An exposed β-strand poses a particular chemical problem: its backbone needs hydrogen-bond partners in the right register, while the side chains around it need complementary shapes and charges. The target here, the tRNA threonylcarbamoyladenosine biosynthesis protein TsaE from a Rhodobiaceae bacterium, offers such a strand, flanked by loops and helical segments.

Target: MKDLIIRSERVQDTEKFANVIASLIKKHDLILLKGELGSGKTTFARSIINSKYFANDVGHIVPSPTFSLLQTYEFNKRIIGHADLYRVQNKEEMTVLDLQKIIDEGSLIVEWPEIIDSTISANILNINFEIQDNTLNLLVDDGGGWKDRIRSISLKS

Starting 64-residue minibinder: MAELIRLRYRDRGPVVTIYFPLGRLARDPARRRRFREIVAEAEANDTEREGFLAARRKLEAALR

This is the structural model for those sequences.
Amino acid sequence: MKDLIIRSERVQDTEKFANVIASLIKKHDLILLKGELGSGKTTFARSIINSKYFANDVGHIVPSPTFSLLQTYEFNKRIIGHADLYRVQNKEEMTVLDLQKIIDEGSLIVEWPEIIDSTISANILNINFEIQDNTLNLLVDDGGGWKDRIRSISLKS
Amino acid sequence: MAELIRLRYRDRGPVVTIYFPLGRLARDPARRRRFREIVAEAEANDTEREGFLAARRKLEAALR
Repeated sequence: MKDLIIRSERVQDTEKFANVIASLIKKHDLILLKGELGSGKTTFARSIINSKYFANDVGHIVPSPTFSLLQTYEFNKRIIGHADLYRVQNKEEMTVLDLQKIIDEGSLIVEWPEIIDSTISANILNINFEIQDNTLNLLVDDGGGWKDRIRSISLKS
Repeated sequence: MAELIRLRYRDRGPVVTIYFPLGRLARDPARRRRFREIVAEAEANDTEREGFLAARRKLEAALR
């Protein structure tokens, strides 16, 4: 079920939409990014983190969490995490990351979220990055708690 | 992987914390290389060096 579809023909379209999402993120939010390797998930996550809402728009290079698995950013009393679970091998690694704690204290963006336990408690936004004919589509779905915010984006576009 | 190494530093605006599963760093040279690169970049631009030195010592102990 797709609540919103965003067409991205260039990286700037992905970055623009990421800034819209960043303006709407609240504490307890979990943003799940699905899609093929290289489809723009990390660009999207970095754009949110580097936005004026989280990092004061400081255009710095944000390290990818592919090897570290989890990174958090604290700015203006807000916390946002960025996790990449592609290389997670087992549930013990998931346990030590303690993603629920990050969500309880702030918000979390997760790339490759398929291993996440269904018992996690959050306001969930799903974004599927789908490439077709060299065009990227961002398929946006409410996972619980984002319905009105997604609708607000649709009415403005 | 019972423990995380945490690298915490200020990056011009936000306070950044990077979490490294200790067991993976101990087993994976590519992750150790990336860890060292991140530490080197942060040390070049950050006055909070003690956290990095502590994280490095913790990794070295795990490699023994």

The structures and every effect on binding described here come from calculation, not experiment.

In the starting design, the binder's second strand pairs with the target's strand: binder V15, T17 and Y19 form backbone hydrogen bonds with target E74, T72 and L70, respectively. Binder L4 rests on target V96 and L97, and the binder's helices reach target F67, R87 and E93. Each candidate is made from the best design so far, called the baseline. Mutations always refer to the binder.

The first candidate, M1H, replaces a terminal methionine that only grazes target E92. Predicted binding is essentially unchanged, so the baseline stands. The histidine finds no lasting partner, suggesting that this position contributes little.

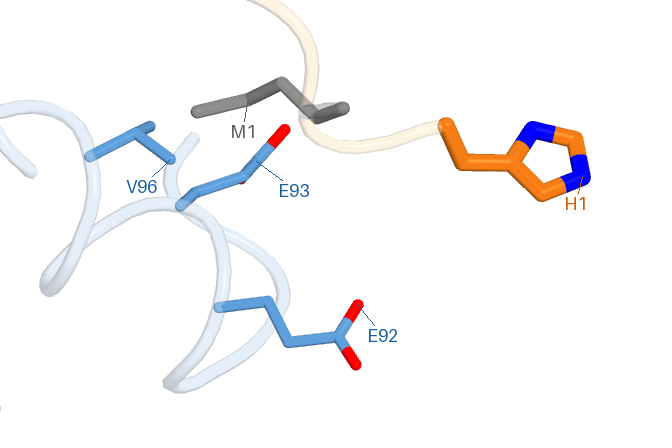
M1H near target E92, E93 and V96, with the old side chain in gray, the new one in orange and target residues in blue. In every panel, a dashed line is a polar contact in that particular model; the text counts only contacts that most of the models share.

R8E+G13L alters a first-strand arginine that forms a salt bridge with target E74 and a loop glycine that brushes target F75. Predicted binding is greatly reduced, and the candidate cannot be placed with confidence. Glutamate would repel E74, while leucine may strain a loop that needs glycine's flexibility. Either could be responsible.

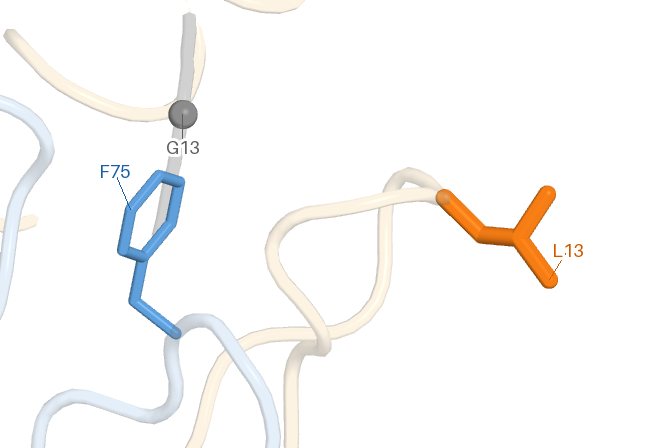
G13L beside target F75, with the candidate superimposed on the baseline pose.

P14V+V16I changes two residues of the pairing strand, which lie against target F75 and Y73, respectively. Predicted binding improves, and this becomes the baseline. V14 now touches target A55 and Y73, while I16 keeps its contact with Y73. Valine suits a strand better than proline, and isoleucine adds nonpolar surface, but their contributions cannot be separated.

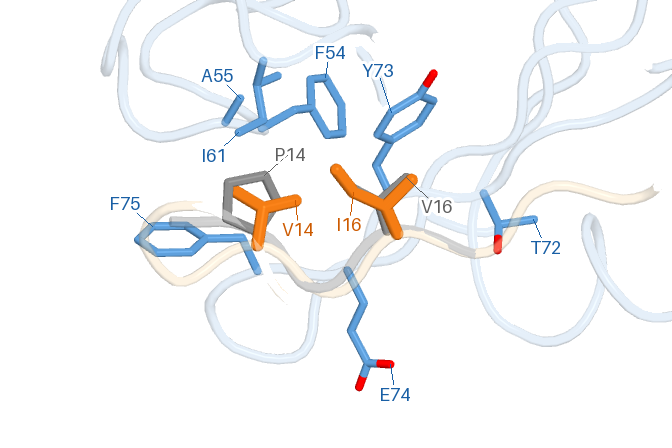
P14V and V16I among target residues including A55, Y73 and F75.

V14Y+R31E+I38T replaces that new valine along with two second-helix residues: R31, which lies on target F67 near the like charge of target R87, and I38, which has no stable contact. Predicted binding stays about the same. Y14 spreads over target F54, A55, V58, I61 and F75 and adds hydrogen bonds, but E31 leaves F67 and T38 scarcely reaches target T66. Gains and losses may cancel; the baseline is retained.

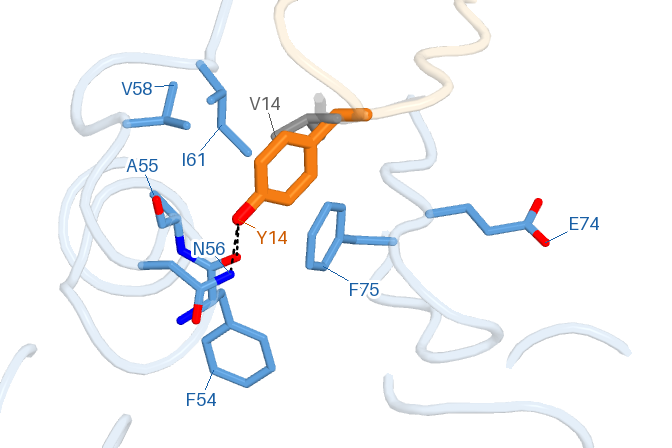
V14Y with target F54, A55, N56, V58, I61 and F75.

In D11L+I18V+Y19L, the original aspartate skims target I61, the isoleucine contacts target Q71, and the tyrosine covers target L70 and T72. The result is reduced predicted binding. L11 gains packing on target V58 and I61, and V18 still meets Q71, but L19 loses T72 despite keeping its backbone bond. Smaller side chains on the pairing strand plausibly cost more than the new packing returns.

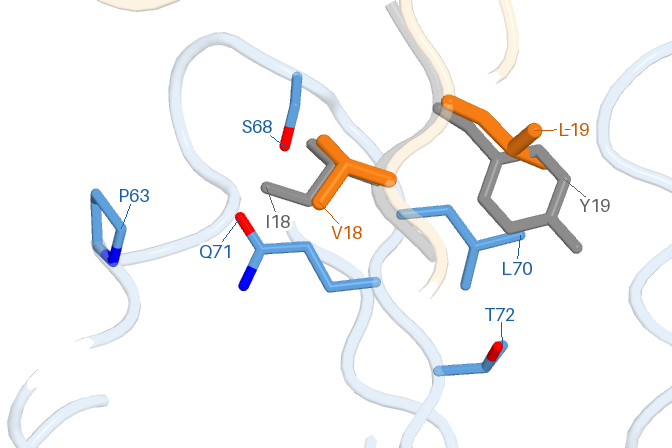
Y19L and I18V beside target L70, Q71 and T72.

F52P replaces a third-helix phenylalanine that has no persistent contact with the target. Predicted binding is improved, and the mutation is carried forward. Proline makes no contact either, although binder V15 now packs against target E74. The contacts offer little explanation; an indirect effect on the binder's fold is possible.

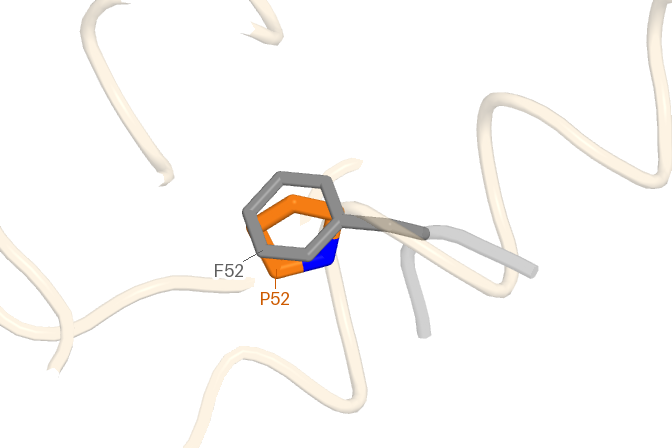
F52P, with no target residue near enough to draw.

R24S removes a first-helix arginine that forms a salt bridge with target E93, hydrogen-bonds to the backbone of target R87 and touches target Q89. Predicted binding is nearly unaffected, and the baseline keeps its arginine. Serine preserves none of these contacts. Exposed polar interactions may yield little net benefit because water competes for the same groups.

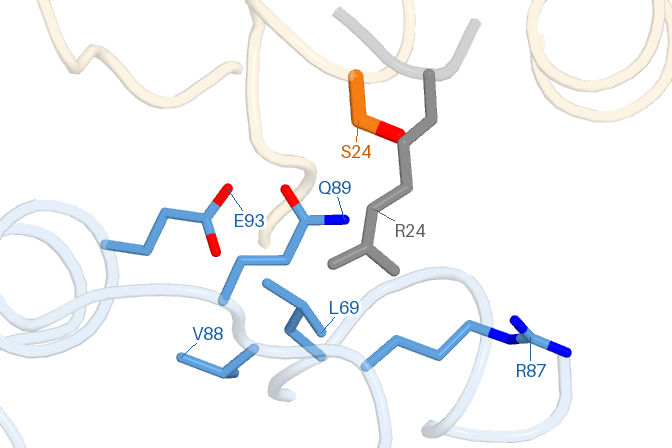
R24S near target R87, Q89 and E93.

L25I+R31L+E48D changes a first-helix leucine that grazes target F67, the arginine lying on that same ring, and a loop glutamate without a target partner. This combination improves predicted binding and becomes the baseline. I25 and L31 both pack on F67, and binder I38 now reaches target T66; D48 makes no contact. A nonpolar surround for the ring, with less positive charge near target R87, is a likely explanation, though no mutation is isolated.

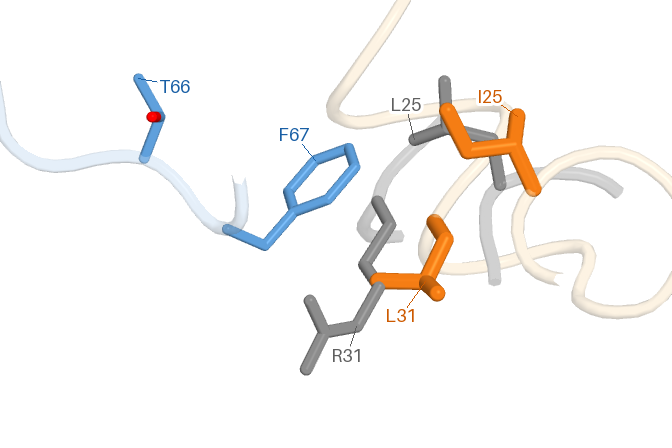
R31L and L25I beside target T66 and F67.

I18R+A61R replaces the strand isoleucine against target Q71 and a third-helix alanine with no stable contact. Predicted binding is effectively unchanged, and neither mutation is kept. R18 hydrogen-bonds to Q71 and extends to target P63, while binder R61 finds no partner. The new bond may only repay the cost of ordering a flexible side chain.

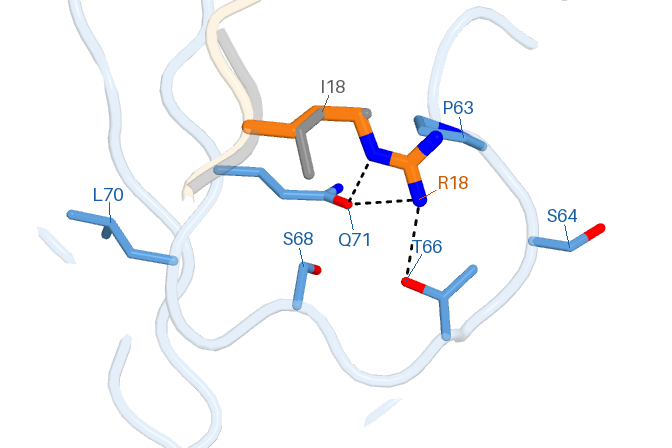
I18R near target P63 and Q71.

Y9Q+I18R combines the same substitution beside target Q71 with replacement of a first-strand tyrosine that barely reaches target P63. Here predicted binding is sharply reduced. R18 still bonds to Q71, but Q9 has no contact, and binder L31 loses target F67. Since I18R was tolerated before, suspicion falls on Y9Q. The tyrosine may support the binder's own structure.

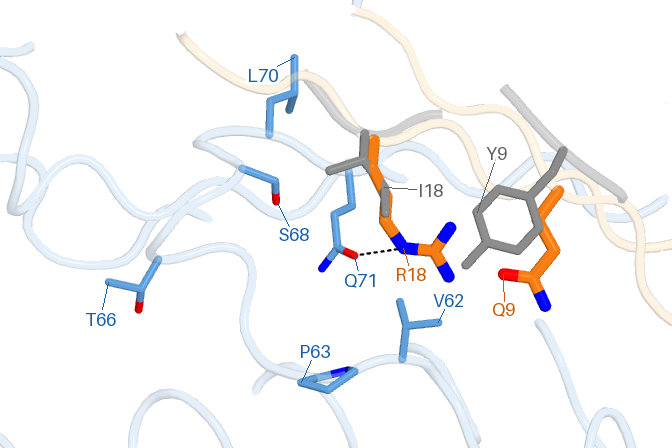
I18R and Y9Q near target V62, P63 and Q71.

Y9V+V15Y+R24Q changes that tyrosine, the valine paired with target E74, and the arginine bridging to target E93. A large reduction in predicted binding follows. Y15 retains the pairing and Q24 hydrogen-bonds to E93, but V9 touches nothing on the target, and binder L31 and R34 both leave target F67. This again fits a supporting role for Y9, although the other mutations may contribute.

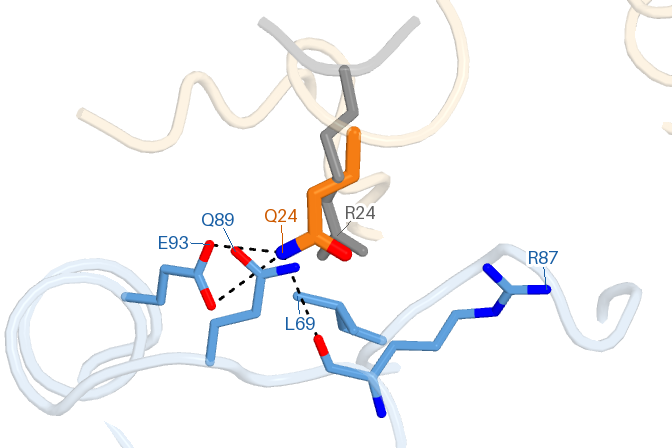
R24Q near target R87, Q89 and E93.

I16R changes only the strand isoleucine, which now sits against target I61 and Y73. Predicted binding is greatly reduced. The binder adopts a different pose, in which R16 has no lasting contact. This nonpolar patch probably cannot accommodate a long, charged side chain.

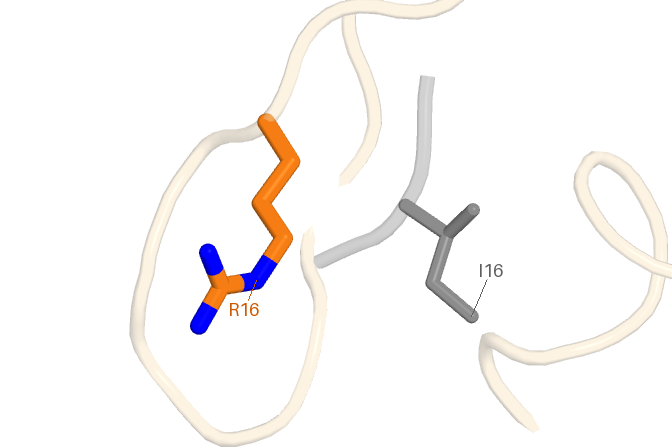
I16R, with the baseline binder superimposed on the new pose and no target residue near enough to draw.

I18R+D46S replaces the isoleucine at target Q71 together with a loop aspartate that lacks a target partner. Predicted binding remains about level, leaving the baseline in place. R18 hydrogen-bonds to target T66 and Q71, and S46 makes no contact. Additional polar bonds at position 18 again appear to bring no net gain.

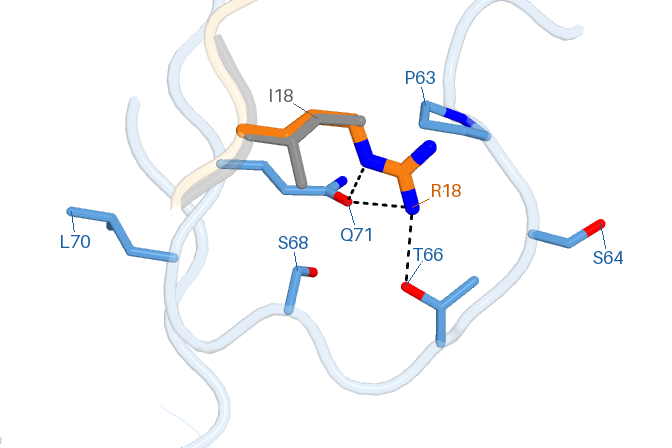
I18R near target P63, T66 and Q71.

R24L+I25S changes neighbors in the first helix, one bridging to target E93 and the other resting on target F67. Predicted binding is markedly reduced. L24 packs against target L69 and R87, but S25 loses F67, and binder Y19 loses a backbone bond to target L69. Because R24S was tolerated earlier, I25S is the likelier cause, though leucine at 24 could also interfere.

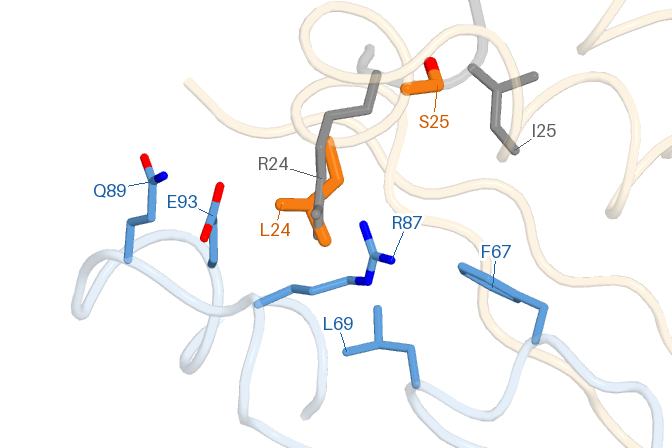
R24L and I25S near target F67, L69, R87 and E93.

L4P+V14A+L31R alters three nonpolar contacts: L4 on target V96 and L97, V14 on target I61 and F75, and L31 on target F67. Predicted binding is reduced. P4 keeps only V96 and A14 only F75, while R31 still reaches F67. Lost packing, proline in a strand and the restored charge could each contribute.

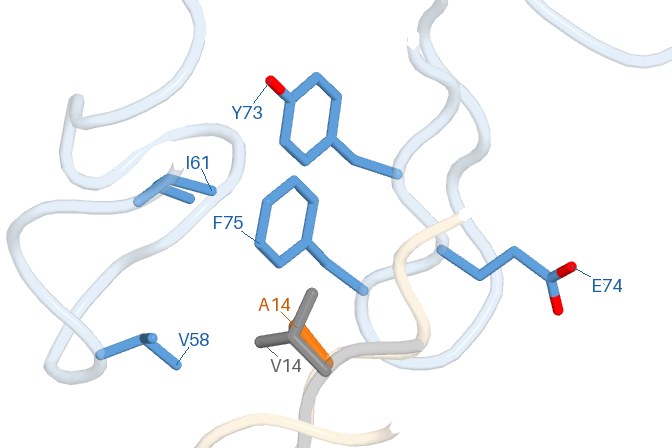
V14A near target I61, Y73 and F75.

L4Y+R12F+T17H replaces the leucine on target V96 and L97, a loop arginine that touches target V58 and bonds to the backbone of target H60, and the threonine paired with target T72. Predicted binding is substantially reduced, and the pose shifts. H17 keeps the pairing and adds a hydrogen bond to T72, but Y4 only skims V96, F12 has no contact, and binder R8 loses its salt bridge with target E74. The bulkier rings may disturb the fit together.

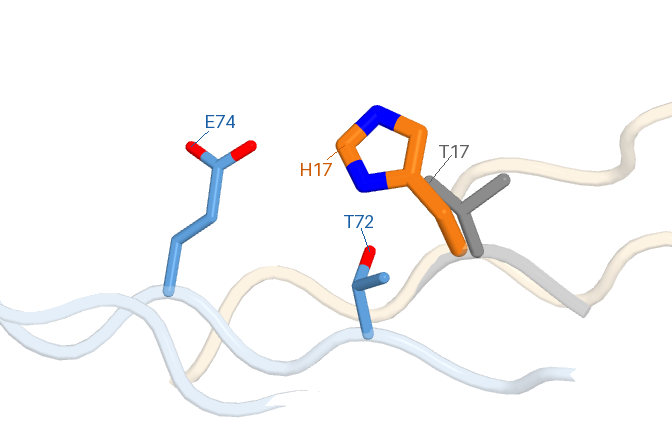
T17H beside target T72 and E74.

The best design overall therefore carries P14V+V16I+L25I+R31L+E48D+F52P. Its predicted binding is greatly improved over the start, and its interface is modelled with confidence.

Final design: MAELIRLRYRDRGVVITIYFPLGRIARDPALRRRFREIVAEAEANDTDREGPLAARRKLEAALR

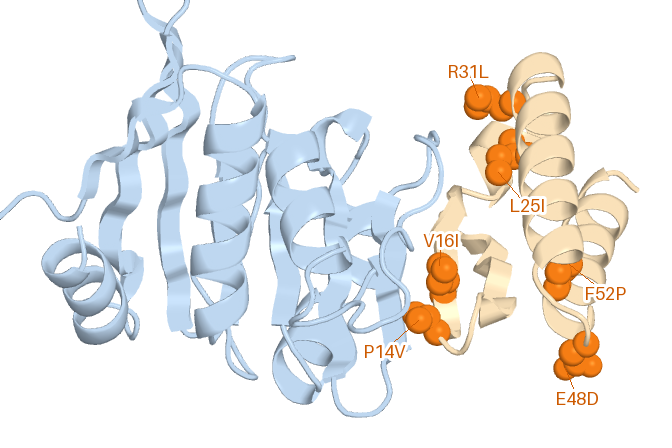
The final complex, with the target in pale blue, the binder in pale orange and side chains that differ from the start as orange spheres.

For this target, the predictions favor a strand paired with target L69 to E74 through binder positions 15, 17 and 19. They favor β-branched nonpolar residues at 14 and 16 against target I61, Y73 and F75, aliphatic residues at 25 and 31 around target F67, and proline at 52, away from the interface. L4, R8, Y9, R12 and Y19 are best retained, although the evidence for each comes from combined mutations. Position 18 tolerates arginine and position 24 serine, without benefit. The clearest thing to avoid is arginine at 16; an acid facing target E74 and a small polar residue at 25 are also suspect. Extra hydrogen bonds do not appear to compensate for disturbed nonpolar packing.